# Side-chain changes in a minibinder against a Branchiostoma calmodulin-like protein

The site on this calmodulin-like protein from Branchiostoma is a patch of aliphatic, aromatic and methionine side chains with a polar, partly charged rim. A helical binder of 64 residues has to cover the greasy surface without cutting polar groups off from water or a partner.

Target sequence: MEELQKYKAVFDQFDTSGDNKISQSELKAAMAQLGHHPTDDVLEMAMEELDQDKSGFLNFPEFMEFCQMQPPQGEDPCAKYRQAFEALDTDGSGYIGVDELRVIFESTGAKVSERMLQRIAVKLGGDDGRINFEEFVTLMQSQA

Starting binder: SPAWLERLLDQLDELLRAGRVPFRGVRPESRREIIRVILEFLRRIYEVFGPEIERDAAEAAANQ

This is the structural model for those sequences.
Amino acid sequence: MEELQKYKAVFDQFDTSGDNKISQSELKAAMAQLGHHPTDDVLEMAMEELDQDKSGFLNFPEFMEFCQMQPPQGEDPCAKYRQAFEALDTDGSGYIGVDELRVIFESTGAKVSERMLQRIAVKLGGDDGRINFEEFVTLMQSQA
Amino acid sequence: SPAWLERLLDQLDELLRAGRVPFRGVRPESRREIIRVILEFLRRIYEVFGPEIERDAAEAAANQ
């Protein structure tokens, strides 16, 4: 009950026109104020699923449905990194190696020699050329 | 967005739809988000190794 009133207050704050609808961009800001940080892909999927009239706007019931679909606050912030790492780890070994790197680079059309692929794998994953999840997350969180 | 990024998104998305998933564990509701994480991984690699990758490609062409 208090939770519903909190969500309604946030929705009303972002419904600047007063028509009981918020746009996708307003949805992102409203979610951030509520402690949710969905990616643009998740927001796009939510609009496709919940925006019944394809207006580009959500009413309050649709907004609440989206909020209820989100992970609870305090969910593992690395969940998407884990899902991506598991997708890359095609043999289920627990690491990313030269074979996985080759698939990625070939998908981009990049011409990268096997020597260079091995060099990348060893630099990121150590002497055995195997990048574990911790090393993957470290790279993703580093600054350029 | 770069043209190579759009091609990679399309290729991975097509493989996922066809049931020929190159990456284990990608759920349908997470496809585009996971692909974007994978592309960011590749971008990070290019930020670290871009000059070496370009030099490696140039050396291979010169040695042919």

All structures and binding outcomes here are computed predictions, not measurements.

## 1. W4F, L8M, I38V

The W4F, L8M, I38V variant shows better predicted binding. On the binder's first helix, F4 reaches target A110 where tryptophan had no stable partner, and M8 adds A110 to its contact with target T108. On the second helix, V38 still meets target L88. Better seating of the first helix may explain the gain, though no change is isolated. All three carry forward as the current lead.

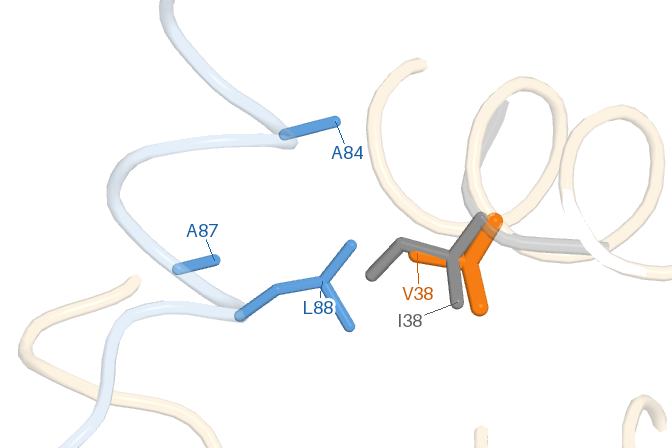
I38V beside target A84, A87 and L88, with the old side chain gray, the new one orange and target residues blue. The close-ups each come from a single predicted structure, whose polar contacts are dashed; the description keeps to bonds found in a majority of the models.

## 2. P22S

Looking at P22S today, the predicted call is reduced binding. Both proline and serine only graze the target from this loop position, but neighboring F23 and R24 lose their packing against target A87 and T90, respectively. Proline's rigid ring may help hold those neighbors in place.

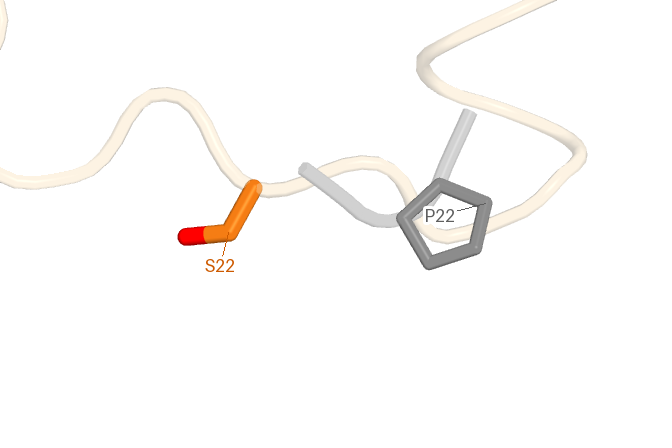
P22S, with the old binder overlaid on the new pose.

## 3. V26A

Upon V26A, the modelled complex forms about as readily. The loop valine only brushes target A87, and alanine gives up that touch, which apparently contributes little. The current lead keeps V26.

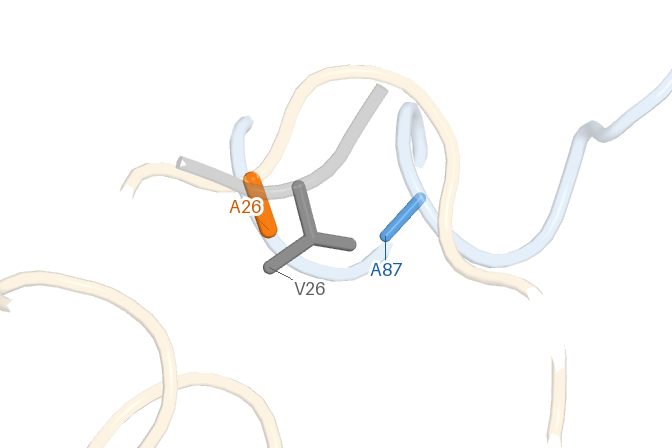
V26A near target A87.

## 4. P22H, R24T, A60Y

When P22H, R24T and A60Y are introduced, the predicted complex is weaker. Binder R24 had rested on target T90 and shared a backbone hydrogen bond with A87, whereas neither T24 nor H22 holds a contact. On the second helix, Y60 meets target K111 just as alanine did. A disengaged loop is the likeliest cause.

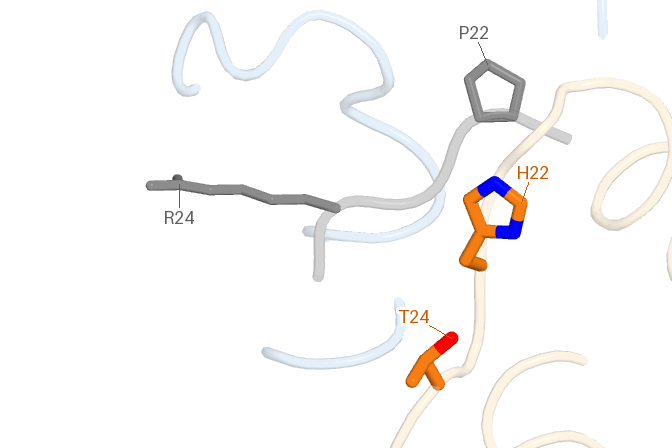
R24T and P22H, with the old binder overlaid on the new pose.

## 5. V26M

The V26M variant probably binds more poorly, as modelled. Methionine loses the light touch on target A87, and binder R24 slips off target T90. Since alanine is tolerated here, the longer side chain may be disturbing the loop.

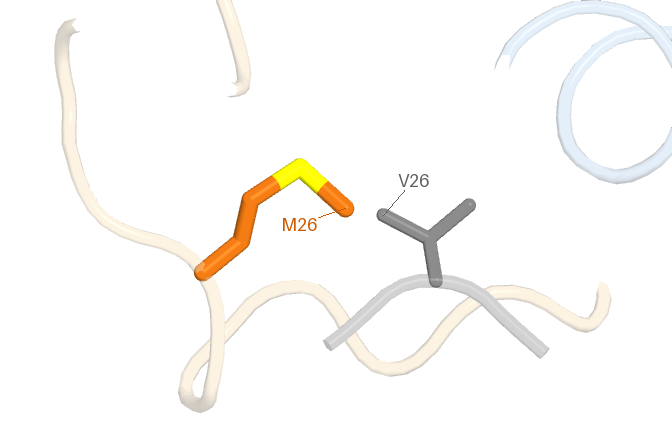
V26M, with the old binder overlaid on the new pose.

## 6. F49Y

For F49Y, the predicted call is reduced binding. Either ring on the second helix lies against target M116, I120 and K123, so the contacts do not explain the loss. One possibility is that the added hydroxyl sheds water without finding a hydrogen-bond partner.

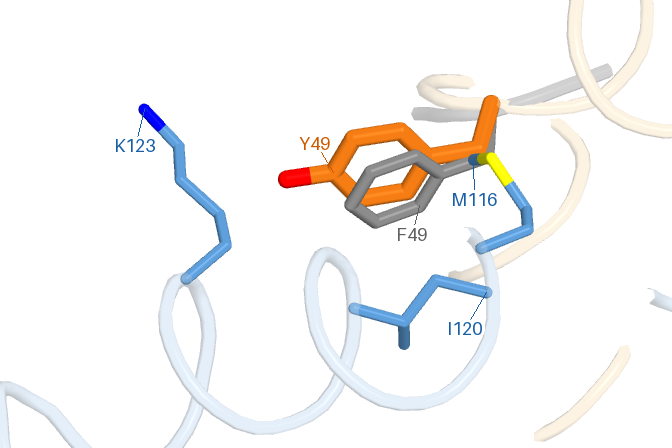
F49Y with target M116, I120 and K123, the old binder overlaid.

## 7. L12Q

Upon L12Q, the complex is predicted to form less readily. Leucine on the first helix skims target I104, S107 and T108, while glutamine makes no lasting contact, and binder F41 also loses target L88. A nonpolar side chain here may help position the helices despite making little direct contact.

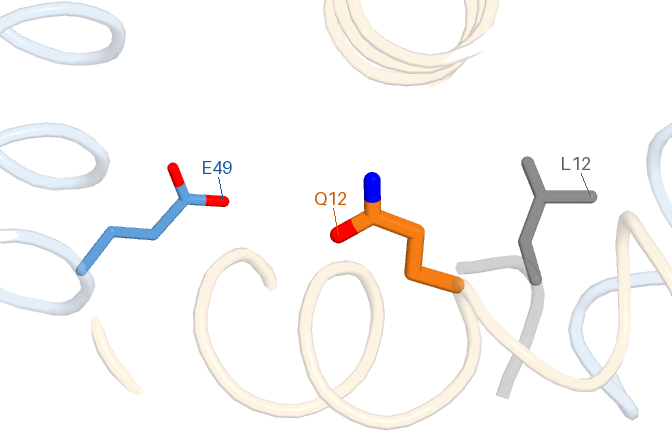
L12Q with target E49, the old binder overlaid.

## 8. L15A

When L15A is introduced, the computed complex is tighter. This first-helix position goes from resting on target S107 to merely grazing it, but binder L12, R24 and I34 gain target I104, G92 and A87, respectively. Removing bulk may let the surrounding residues settle closer. This variant becomes the current lead.

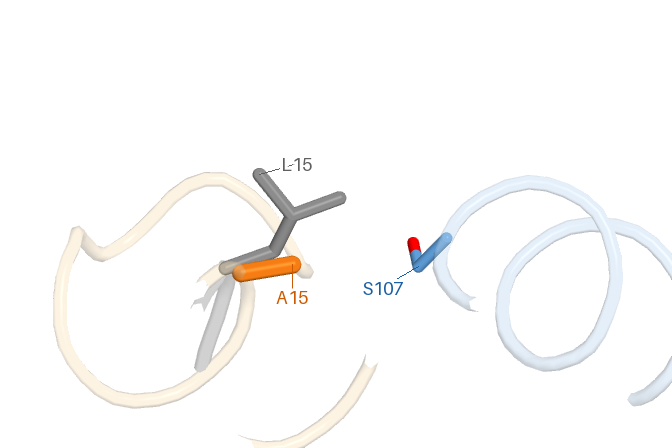
L15A with target S107, the old binder overlaid.

## 9. V37A, R44I, E47F

The V37A, R44I, E47F variant shows far poorer predicted binding. All three sit on the second helix. I44 keeps contact with target L139 and M140 but cannot make arginine's hydrogen bonds to the backbone of M140 and S142. A37 gives up valine's packing against target K80, Y81, A84 and F136, and F47 trades target A144 for a glancing touch on Q143. The lost hydrogen bonds are a plausible cause, but the effects cannot be separated.

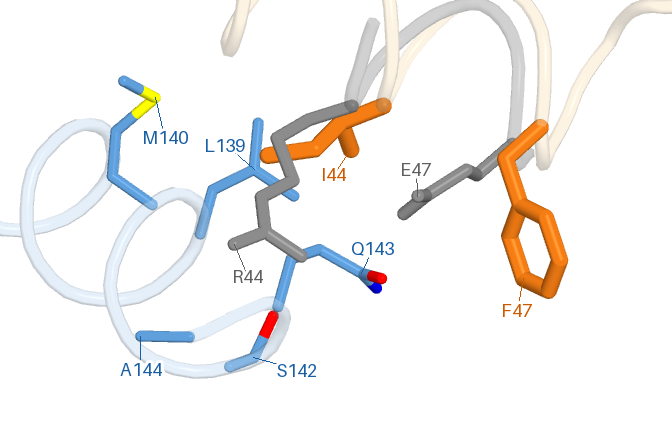
R44I and E47F with target L139, M140, S142, Q143 and A144.

## 10. V21L, E29Y, E47D

Today's variant is V21L, E29Y, E47D, and the predicted call is reduced binding. In the loop, L21 sits more firmly on target V103 and S107. On the second helix, Y29 only brushes target M69, and the shorter D47 nearly loses A144. Binder M8 and L12 also leave target A110 and I104, so the larger L21 may gain its contacts at the first helix's expense.

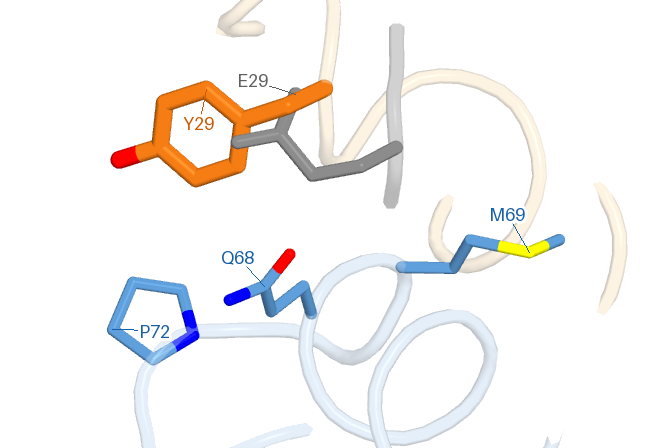
E29Y near target Q68, M69 and P72.

## 11. F4Y, R24L, F41Y

Upon F4Y, R24L and F41Y, the modelled complex forms far less readily. Binder F41 had nestled among target L88, L101, I104, F136, L139 and M140. Tyrosine loses L101 and I104, and its hydroxyl likely suits this greasy pocket poorly. L24 also drops the loop's backbone hydrogen bond to target A87, and Y4 loses a faint touch on A110, so the damage may be shared.

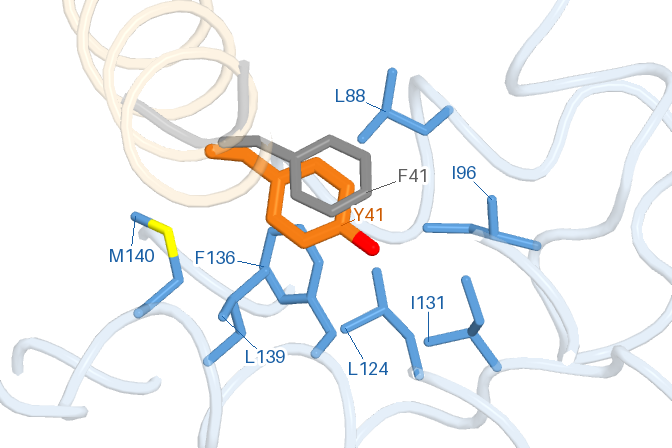
F41Y among target L88, I96, L124, I131, F136, L139 and M140.

## 12. Q11V, R32I, V37I

When Q11V, R32I and V37I are introduced, the predicted complex is much weaker. Binder position 11 shifts from target T108 to S107, I37 loses target F136, and position 32 has no stable partner either way. Binder R24 also loses its hydrogen bond to target A87, suggesting a wider shift that cannot be assigned to one change.

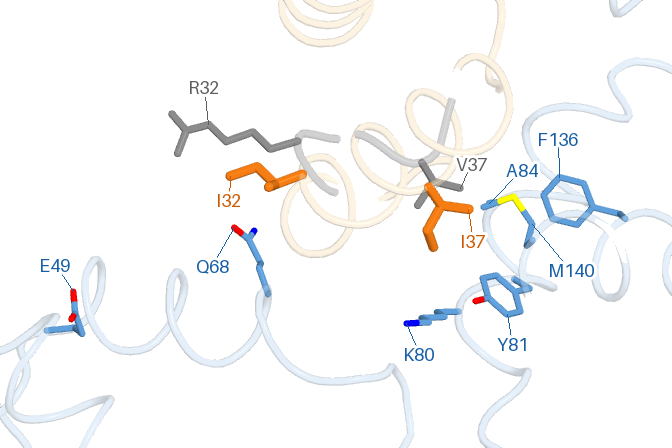
V37I and R32I with target residues including K80, Y81, A84 and F136.

## 13. E52D

The E52D variant shows essentially unchanged predicted binding. Aspartate on the second helix keeps target M116 and adds a salt bridge to R119. Competition from water may leave that ion pair worth little. The current lead keeps E52.

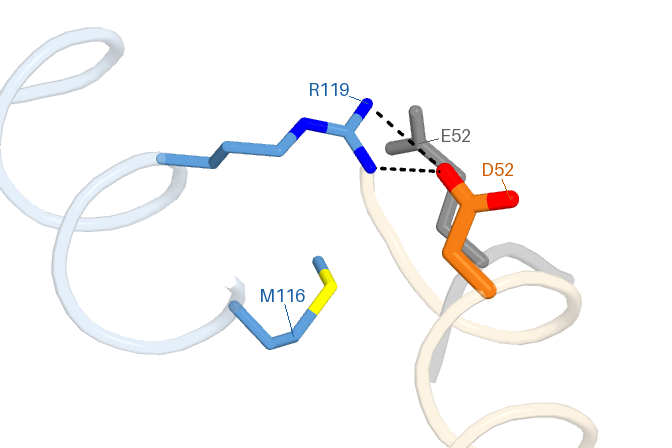
E52D with target M116 and R119.

## 14. R32Y, I34V, D56R

For R32Y, I34V and D56R, the computed call is reduced binding. Late in the second helix, D56 had hydrogen-bonded to both the backbone and side chain of target S113. Arginine, a donor, cannot replace that acceptor and only grazes target K111. This may be the main cost, although V34 also loses target A87. Y32, like the arginine before it, holds no contact.

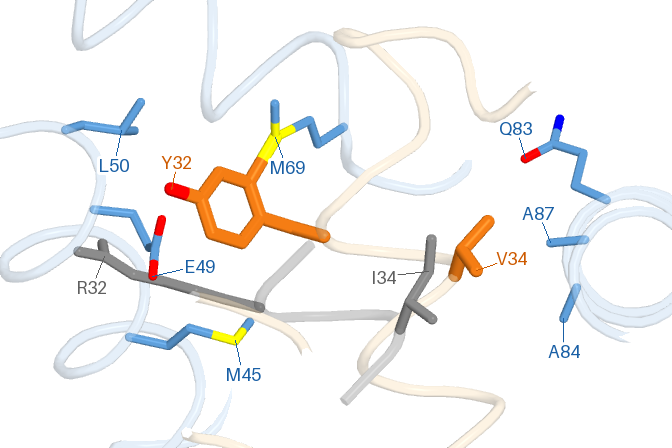
I34V and R32Y with target residues including E49, M69, Q83, A84 and A87.

## 15. F23L

Upon F23L, the complex is predicted to form more readily. Both loop side chains lie against target A87, and the contacts offer no explanation. The smaller leucine may simply fit with less strain. It is carried into the current lead.

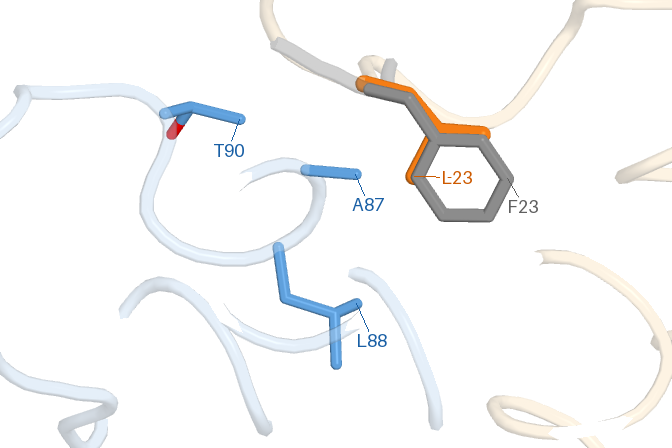
F23L with target A87, L88 and T90.

## 16. V37E

When V37E is introduced, the modelled complex is about as tight. Glutamate keeps target K80 and A84 and exchanges Y81 and F136 for M140. Tolerance of a charge suggests that this position has access to water, and cautions against blaming it alone for the losses in variants 9 and 12. The current lead keeps V37.

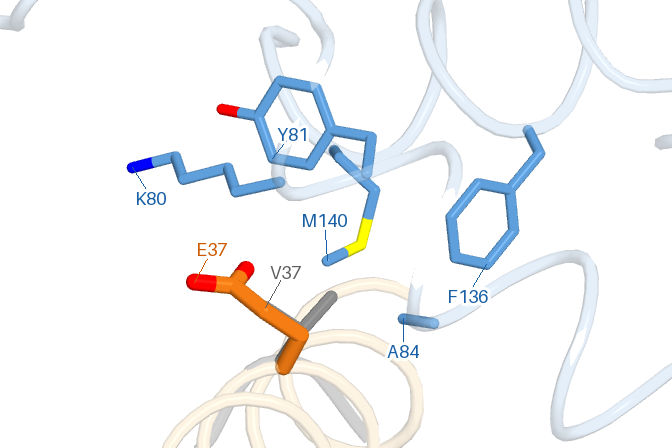
V37E with target K80, Y81, A84, F136 and M140.

## 17. E40D

The E40D variant shows about the same predicted binding. Either acid on the second helix rests on target M140, so this difference in length seems unimportant. The change is not kept.

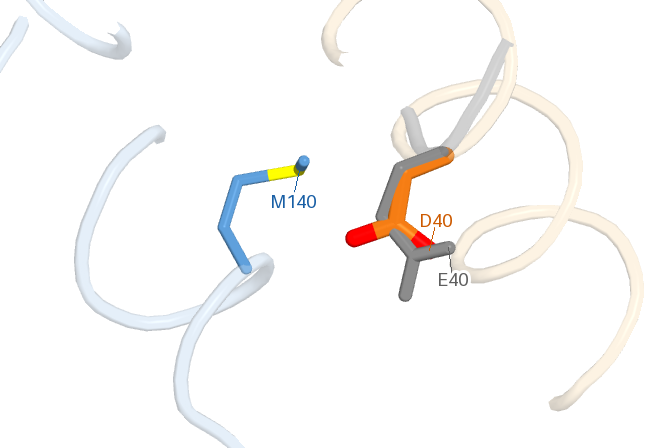
E40D beside target M140.

## The resulting design and what the target wants

The best design is variant 15, which carries W4F, L8M, L15A, F23L and I38V. It is predicted to bind far better than the start, with a confidently modelled interface.

Final binder: SPAFLERMLDQLDEALRAGRVPLRGVRPESRREIIRVVLEFLRRIYEVFGPEIERDAAEAAANQ

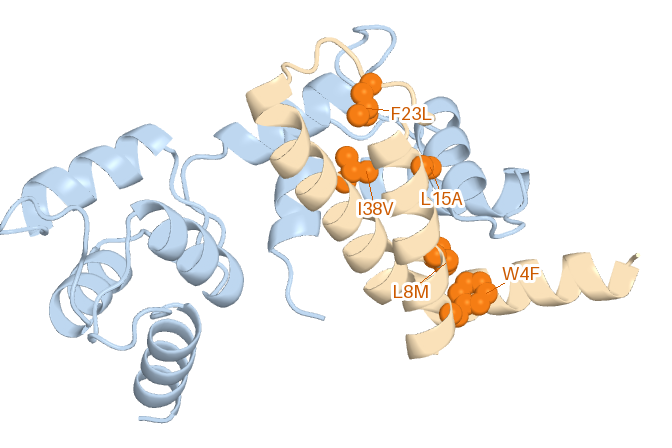
The final complex, with the target pale blue, the binder pale orange and side chains that differ from the start as orange spheres.

The predictions favor a nonpolar face on the binder's second helix: V38 and F41 at target L88, L42 and I45 at F105, and F49 at M116 and I120. Phenylalanine is preferred to tyrosine at 49, and possibly at 41. Flanking this face, the binder's R44 donates a hydrogen bond to the backbone of target S142 and its D56 accepts them from target S113. Both look worth keeping, though each is only replaced alongside other changes.

On the first helix, the predictions favor nonpolar M8 and L12 with a small residue at 15. In the loop they favor proline at 22, leucine at 23, and R24 with its backbone bonded to target A87. Binder positions 40 and 52 accept either acid, and 37 accepts valine or glutamate. The models argue against adding polar groups to the nonpolar face, loosening the loop and, probably, placing a long side chain at 26.